# Fitting a nanobody to the DNA flippase Atl1

The site in front of us poses a chemical problem. Arginines, exposed backbone and greasy side chains lie close together on a few short helices and loops, and a binder must cover the nonpolar parts while replacing the water it strips from the polar ones. Our target is the alkylated DNA nucleotide flippase Atl1 from Frigoribacterium sp. CG_9.8, and our binder is a nanobody.

Target sequence: MLAVVEAIPPGRVVTYGDVAAAVGSHAARAVGQTLAHYGSELPWWRVIRASGHPAVDHESQALEQFRAESTPLIRSASGVFRVDLPAARWFP

Starting nanobody: EVQLQASGGGLVQAGGSLRLSCAASGSIDDDYIMAWYRQSPGKERELVAKSTAYRTDYADSVKGRFTISNDAAKNTVDLQMNSLKPEDTAVYYCNALDLERGWWGRSGADVWGQGTQVTVSS

Nothing here is measured: the structures are computed, and every effect on binding reflects how a structure prediction model judges the interface. Numbering runs sequentially along each chain, with no antibody scheme. Each mutant is built from, and compared with, the best design so far, which I call the parent sequence. Replaced residues always belong to the nanobody, and the residues they touch belong to the target.

## CDR1 and CDR3 around the target's R49 and Y16

We begin with D31I+R106T. In CDR1, D31 forms a salt bridge with R49 and a hydrogen bond to the backbone of A50, while in CDR3, R106 lies against V56 and bonds to its backbone. The mutant is predicted to bind far worse, and the model cannot place it reliably. Neither new side chain is charged or reaches as its predecessor does, so either could be responsible.

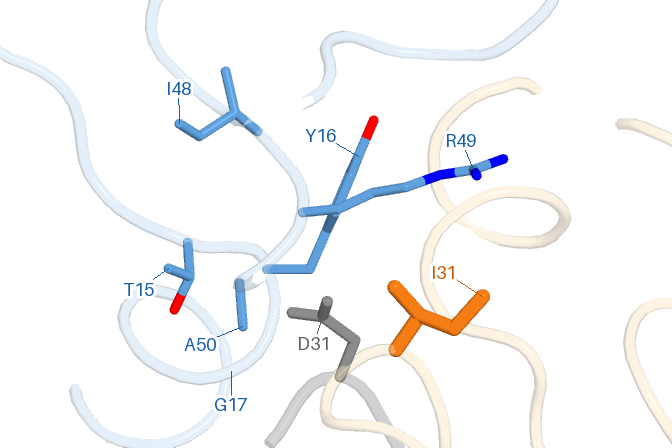
D31I near target Y16, R49 and A50, with the old side chain gray, the new one orange and target residues blue, as in all close-ups. Here and below, any dashes link polar atoms that lie close in one sampled model; the description keeps to bonds found in a majority of the models.

Next is W103F+G105L. W103 rests against V5, Y16, V19, V31 and L35, and G105 makes a backbone hydrogen bond with G32. Computed binding stays about level, so we keep the parent sequence. Phenylalanine still reaches Y16, V19 and V31, and leucine leans on G32 and Q33. A smaller aromatic ring seems adequate, although the leucine could be offsetting a loss.

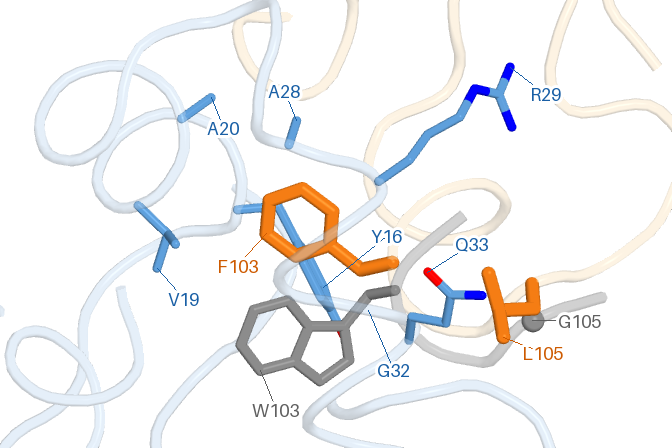
W103F+G105L beside target Y16, V19, G32 and Q33.

D31L+Y32N changes the aspartate paired with R49 and a tyrosine that only grazes that arginine. This mutant comes out behind in the prediction. Leucine finds no lasting partner, asparagine meets Y16 and G17, and the nanobody shifts, losing the salt bridge from its D98 to R49 too. Perhaps the aspartate helps hold the whole binder in register.

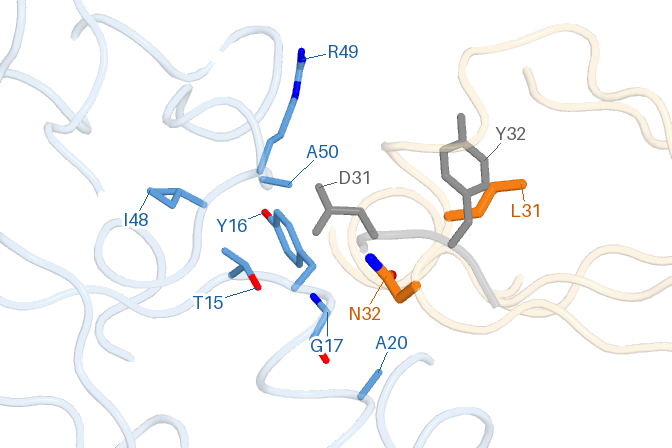
D31L+Y32N near target Y16, G17, R49 and A50.

D31S+G105A puts a small polar residue opposite R49 and adds a methyl group where glycine bonds to G32. The modelled interface deteriorates. Serine merely brushes Y16 and R49, alanine holds no steady contact, and the pose moves again. A hydroxyl is probably a poor stand-in for a carboxylate here.

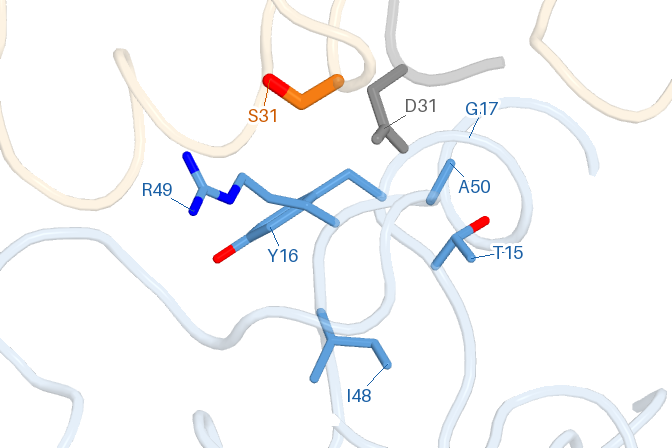
D31S near target Y16, R49 and A50.

D29L+D31P replaces both CDR1 aspartates that pair with R49. The mutant is less likely to bind, by the model, which settles on no trustworthy arrangement. Two charges are gone, and proline may also distort the loop.

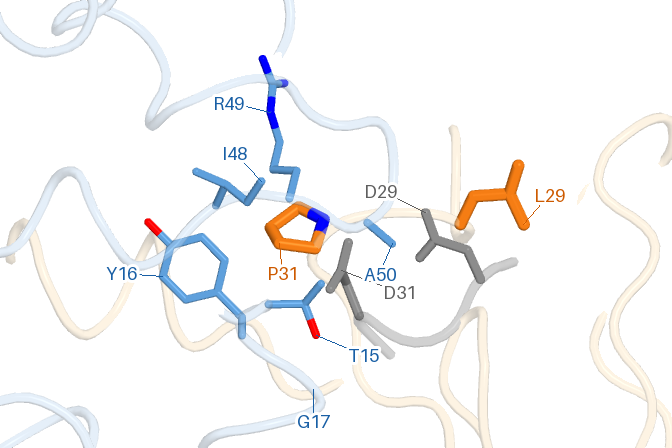
D31P+D29L beside target Y16, R49 and A50.

## From the target's D18 to its hydrophobic patch

Now take Y54R+G105R. In CDR2, Y54 hydrogen-bonds to D18 and R89 and touches A21, while G105 has its backbone bond to G32. Computed binding goes up, and this becomes the parent sequence. R54 forms a salt bridge with D18 and bonds to the backbone of G17, R105 lies along Q33, and the nanobody's D30 gains a hydrogen bond to T15. The new charge pair plausibly outweighs repulsion from the target's nearby R89, but we cannot divide the credit between the two replacements.

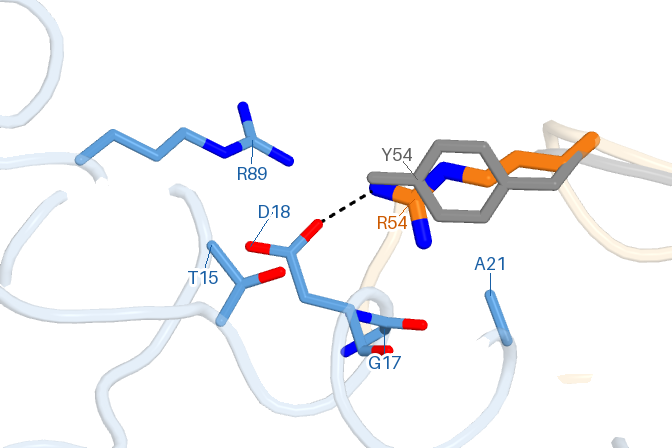
Y54R among target G17, D18, A21 and R89.

D31I+R106M again removes the contacts with R49, A50 and V56, this time with a long, flexible side chain at 106. The modelled interface deteriorates sharply, leaving no dependable pose. Methionine does no better than threonine, which suggests a problem with the shared isoleucine, the missing arginine, or both.

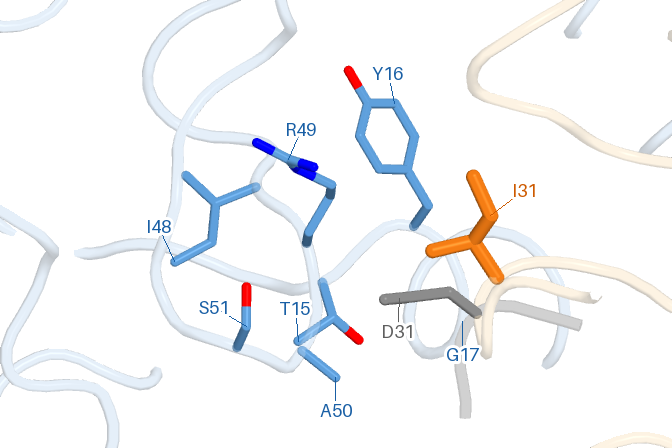
D31I beside target Y16, R49 and A50.

L97S+L99I alters two CDR3 leucines: L97 skims R29, and L99 sits against Y16 and A20. The mutant falls far behind in the prediction, and its placement is uncertain. Isoleucine branches closer to the backbone and may fit poorly, or serine may leave the loop unsupported.

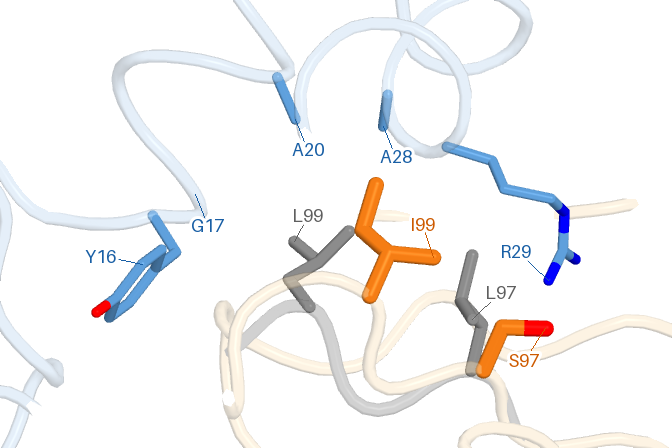
L99I+L97S laid onto the parent's pose, with target Y16, A20 and R29.

In D29V+D31W, the first aspartate now has only a glancing contact with A50, while the second still holds R49 and A50. The result is predicted to bind far worse. Tryptophan lies against Y16, valine has no steady partner, and the nanobody's D30 loses its bonds to T15 and R89. Extra nonpolar surface apparently cannot pay for these polar contacts.

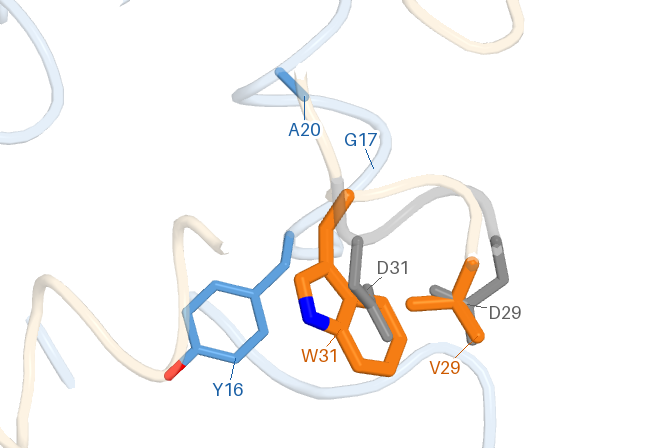
D31W+D29V near target Y16, G17 and A20, with the old binder laid onto the new pose.

## The tryptophans of CDR3

I33H+W103L changes an isoleucine that touches S25 and the tryptophan nestled among Y16, V19, V31, L35 and their neighbours. Computed binding drops steeply, and no convincing complex emerges. Leucine may be too small for a space that phenylalanine fills acceptably, though the histidine could also be at fault.

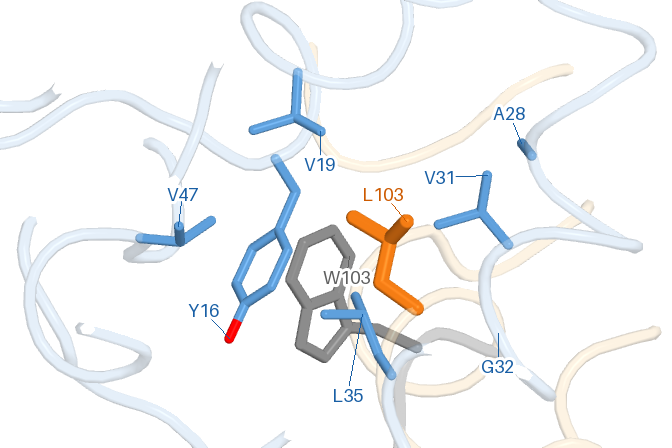
W103L among target Y16, V19, V31 and L35.

W103Q+R106Y puts an amide in that same hydrophobic patch and a ring in place of the arginine on V56. This mutant is much less likely to bind, by the model. Tyrosine keeps the bond to the V56 backbone, and glutamine touches Y16, G32 and L35, but it reaches none of the valines that tryptophan covers. That lost burial is a likely cost.

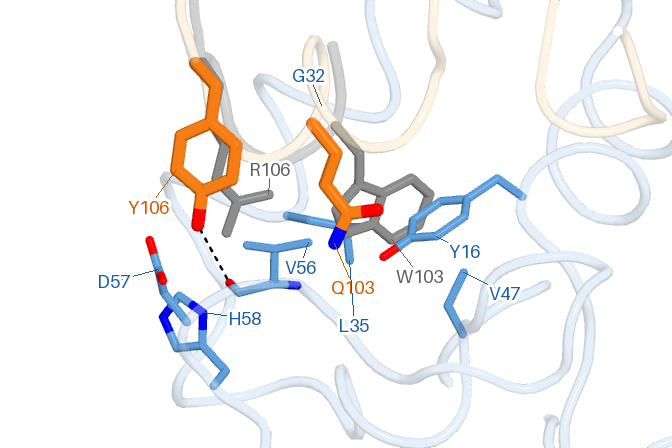
W103Q+R106Y with target Y16, G32, L35 and V56.

Now comes D30E+W104R. D30 bonds to T15 and pairs with R89, while W104 hydrogen-bonds to Y16 and rests on W44, A55 and H58. The modelled interface improves, and both replacements pass into the parent sequence. Glutamate keeps the polar contacts and also lies against T15 and A50. Arginine retains the Y16 bond and adds bonds to the backbone of L35, W44 and V47, and the nanobody's D31 now engages the backbone of Y16 and G17. A guanidinium group can donate to several carbonyls at once, as an indole cannot, which may explain part of the gain.

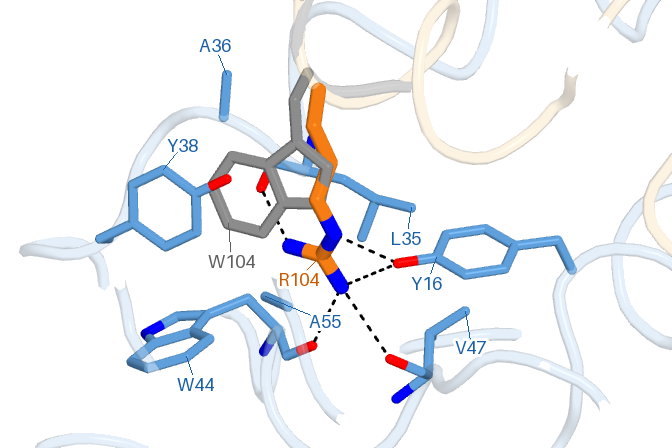
W104R among target Y16, L35, W44 and V47.

## Charged side chains and the CDR3 backbone

R54N+D110Y removes two salt bridges, from R54 to D18 and from D110 to R29. The mutant is predicted to bind far worse, with no reliable docking. Neutral side chains probably cannot replace both pairs, but we do not learn which matters more.

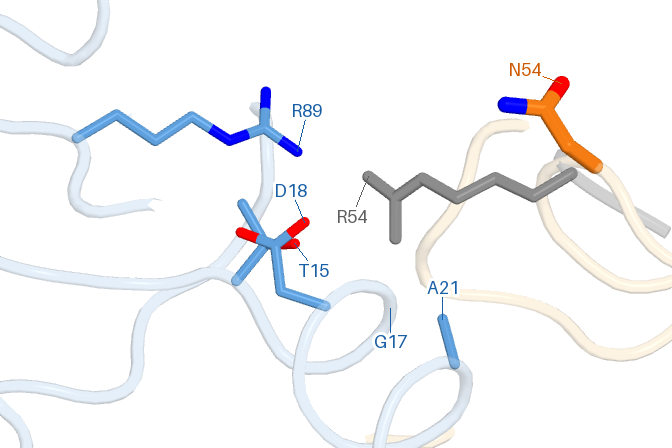
R54N near target G17, D18 and R89.

E30D+R104K preserves both charges, shortening the acid at T15 and R89 and swapping the base that bonds to L35, W44 and V47. Computed binding plunges, and the pose is left in doubt. Since earlier parents accommodate aspartate at 30, I suspect the lysine, whose single amino group cannot span the same set of acceptors.

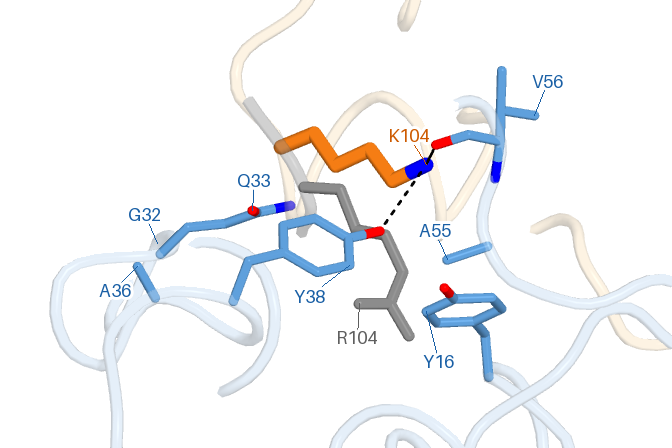
R104K with target Y16, Y38 and A55.

With D29S+W103A, we change an aspartate at the fringe of R49 and A50 and the tryptophan that fills the hydrophobic patch, where it now also bonds to the backbone of A28. The mutant comes out far behind in the prediction and lacks a credible pose. Alanine would leave that patch largely uncovered, making it the likelier cause.

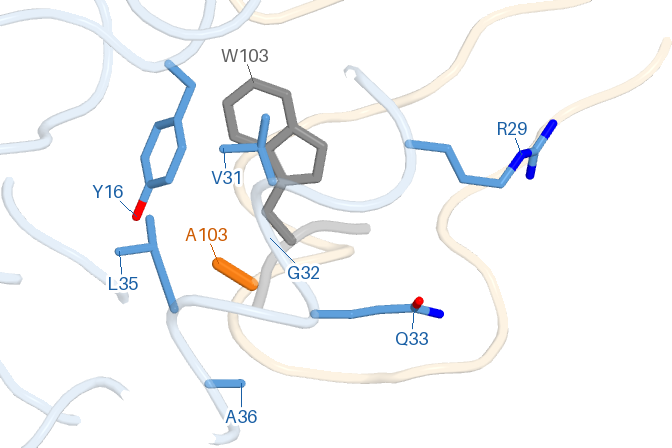
W103A among target Y16, V31, G32 and L35.

L99R+R105K replaces the leucine on Y16 and the arginine along Q33 and A36. The modelled interface deteriorates badly, and the model cannot settle the complex. Lysine at 105 is a mild change, so forcing a long, charged side chain into the leucine's place seems the greater burden.

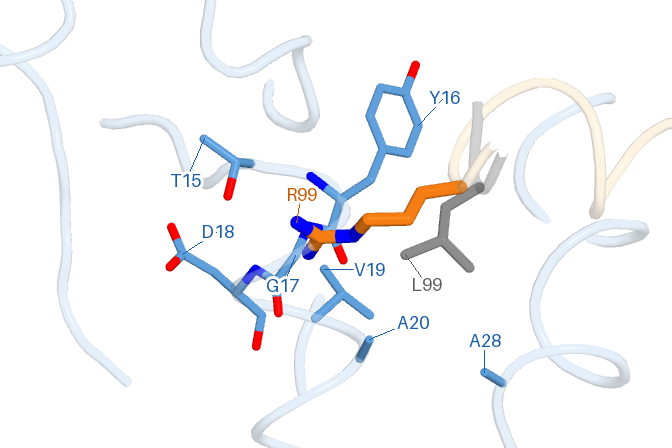
L99R laid onto the parent's pose, with target Y16, V19 and A20.

D57R+R104Q reverses the charge of the CDR2 residue bonded to S25 and neutralizes the arginine held by the target's backbone. This design is far less likely to bind, by the model, and its orientation is unresolved. Glutamine is shorter and offers fewer donors, which fits the lysine result, though the charge reversal may contribute.

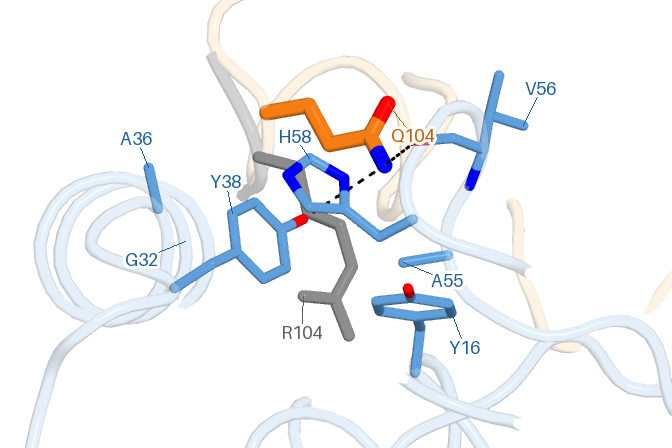
R104Q near target Y16, Y38 and A55.

D31Y+R106H brings in two rings. At this stage D31 pairs with R49 and bonds to the backbone of Y16, G17 and A50, and R106 touches V56. Computed binding falls a long way, with no pose we can trust. Tyrosine is probably too bulky to reproduce the carboxylate's close network, and the histidine's share is unknown.

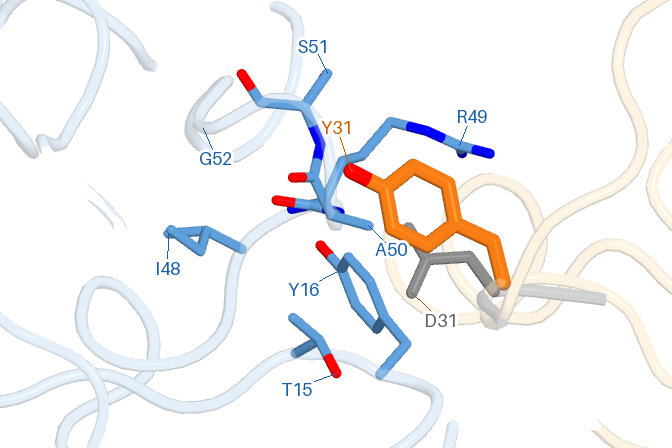
D31Y laid onto the parent's pose, with target Y16, R49 and A50.

G102E+A109G changes two CDR3 positions with little direct involvement: G102 grazes G32, and A109 has no steady partner. The mutant is predicted to bind better and becomes the parent sequence. Glutamate only brushes A28, R29, G32 and Q33, and glycine makes no lasting contact, while the nanobody's E100 gains a hydrogen bond to Y16 and a contact with V56. The replaced residues' own contacts do not explain the gain, though an acid near R29 or a more relaxed loop might help.

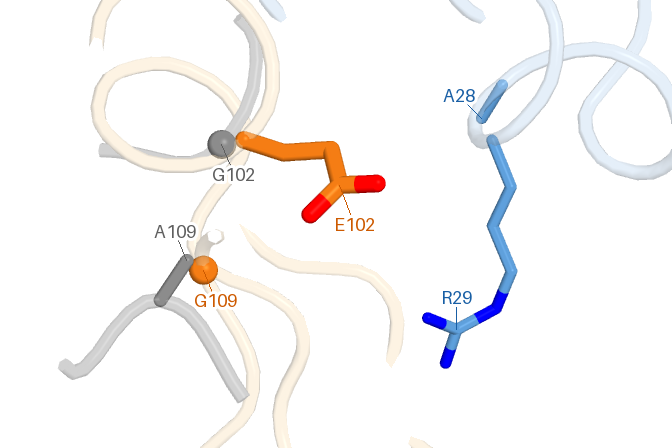
G102E+A109G near target A28 and R29.

## The interface as a whole

That mutant is the best overall. It carries D30E+Y54R+G102E+W104R+G105R+A109G, has a confidently modelled interface, and is predicted to bind far better than the starting nanobody.

Final nanobody: EVQLQASGGGLVQAGGSLRLSCAASGSIDEDYIMAWYRQSPGKERELVAKSTARRTDYADSVKGRFTISNDAAKNTVDLQMNSLKPEDTAVYYCNALDLEREWRRRSGGDVWGQGTQVTVSS

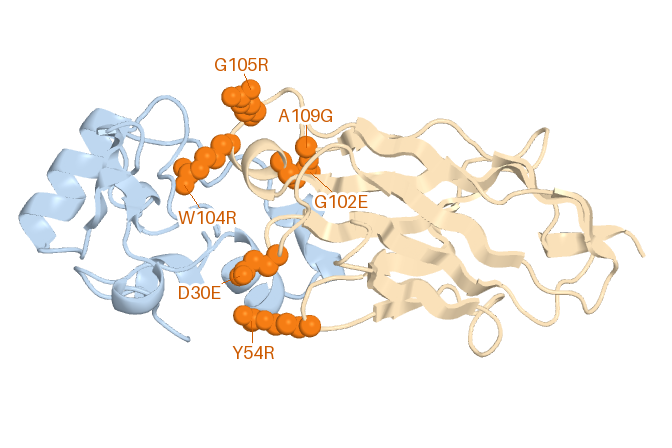
The final complex, with the target pale blue, the binder pale orange and the side chains that differ from the start as orange spheres.

So what does this target want? Because the replacements come in pairs, each assignment is an inference. At the centre, the predictions favor an aromatic residue at binder position 103, covering the target's Y16, V19, V31 and L35. Beside it they favor arginine at 104, bonded to the target's backbone, and leucine at 99, against the target's Y16.

Around that core they favor matched polar groups. Aspartate at binder position 31 engages the target's backbone at Y16, G17 and A50, and every mutant that replaces it is predicted to bind worse. The binder's D98 and E100 face the target's R49, its E30 faces R89, its D110 faces R29, and its R54 faces D18. Position 105 appears more tolerant, and the role of the binder's R106 is never isolated.

The predictions argue against small or nonaromatic residues at 103, lysine or glutamine at 104, and trading the CDR1 carboxylate at 31 for hydrophobic bulk. Keeping a charge may not be enough here, because the side chain must also have the reach and shape to meet its partners.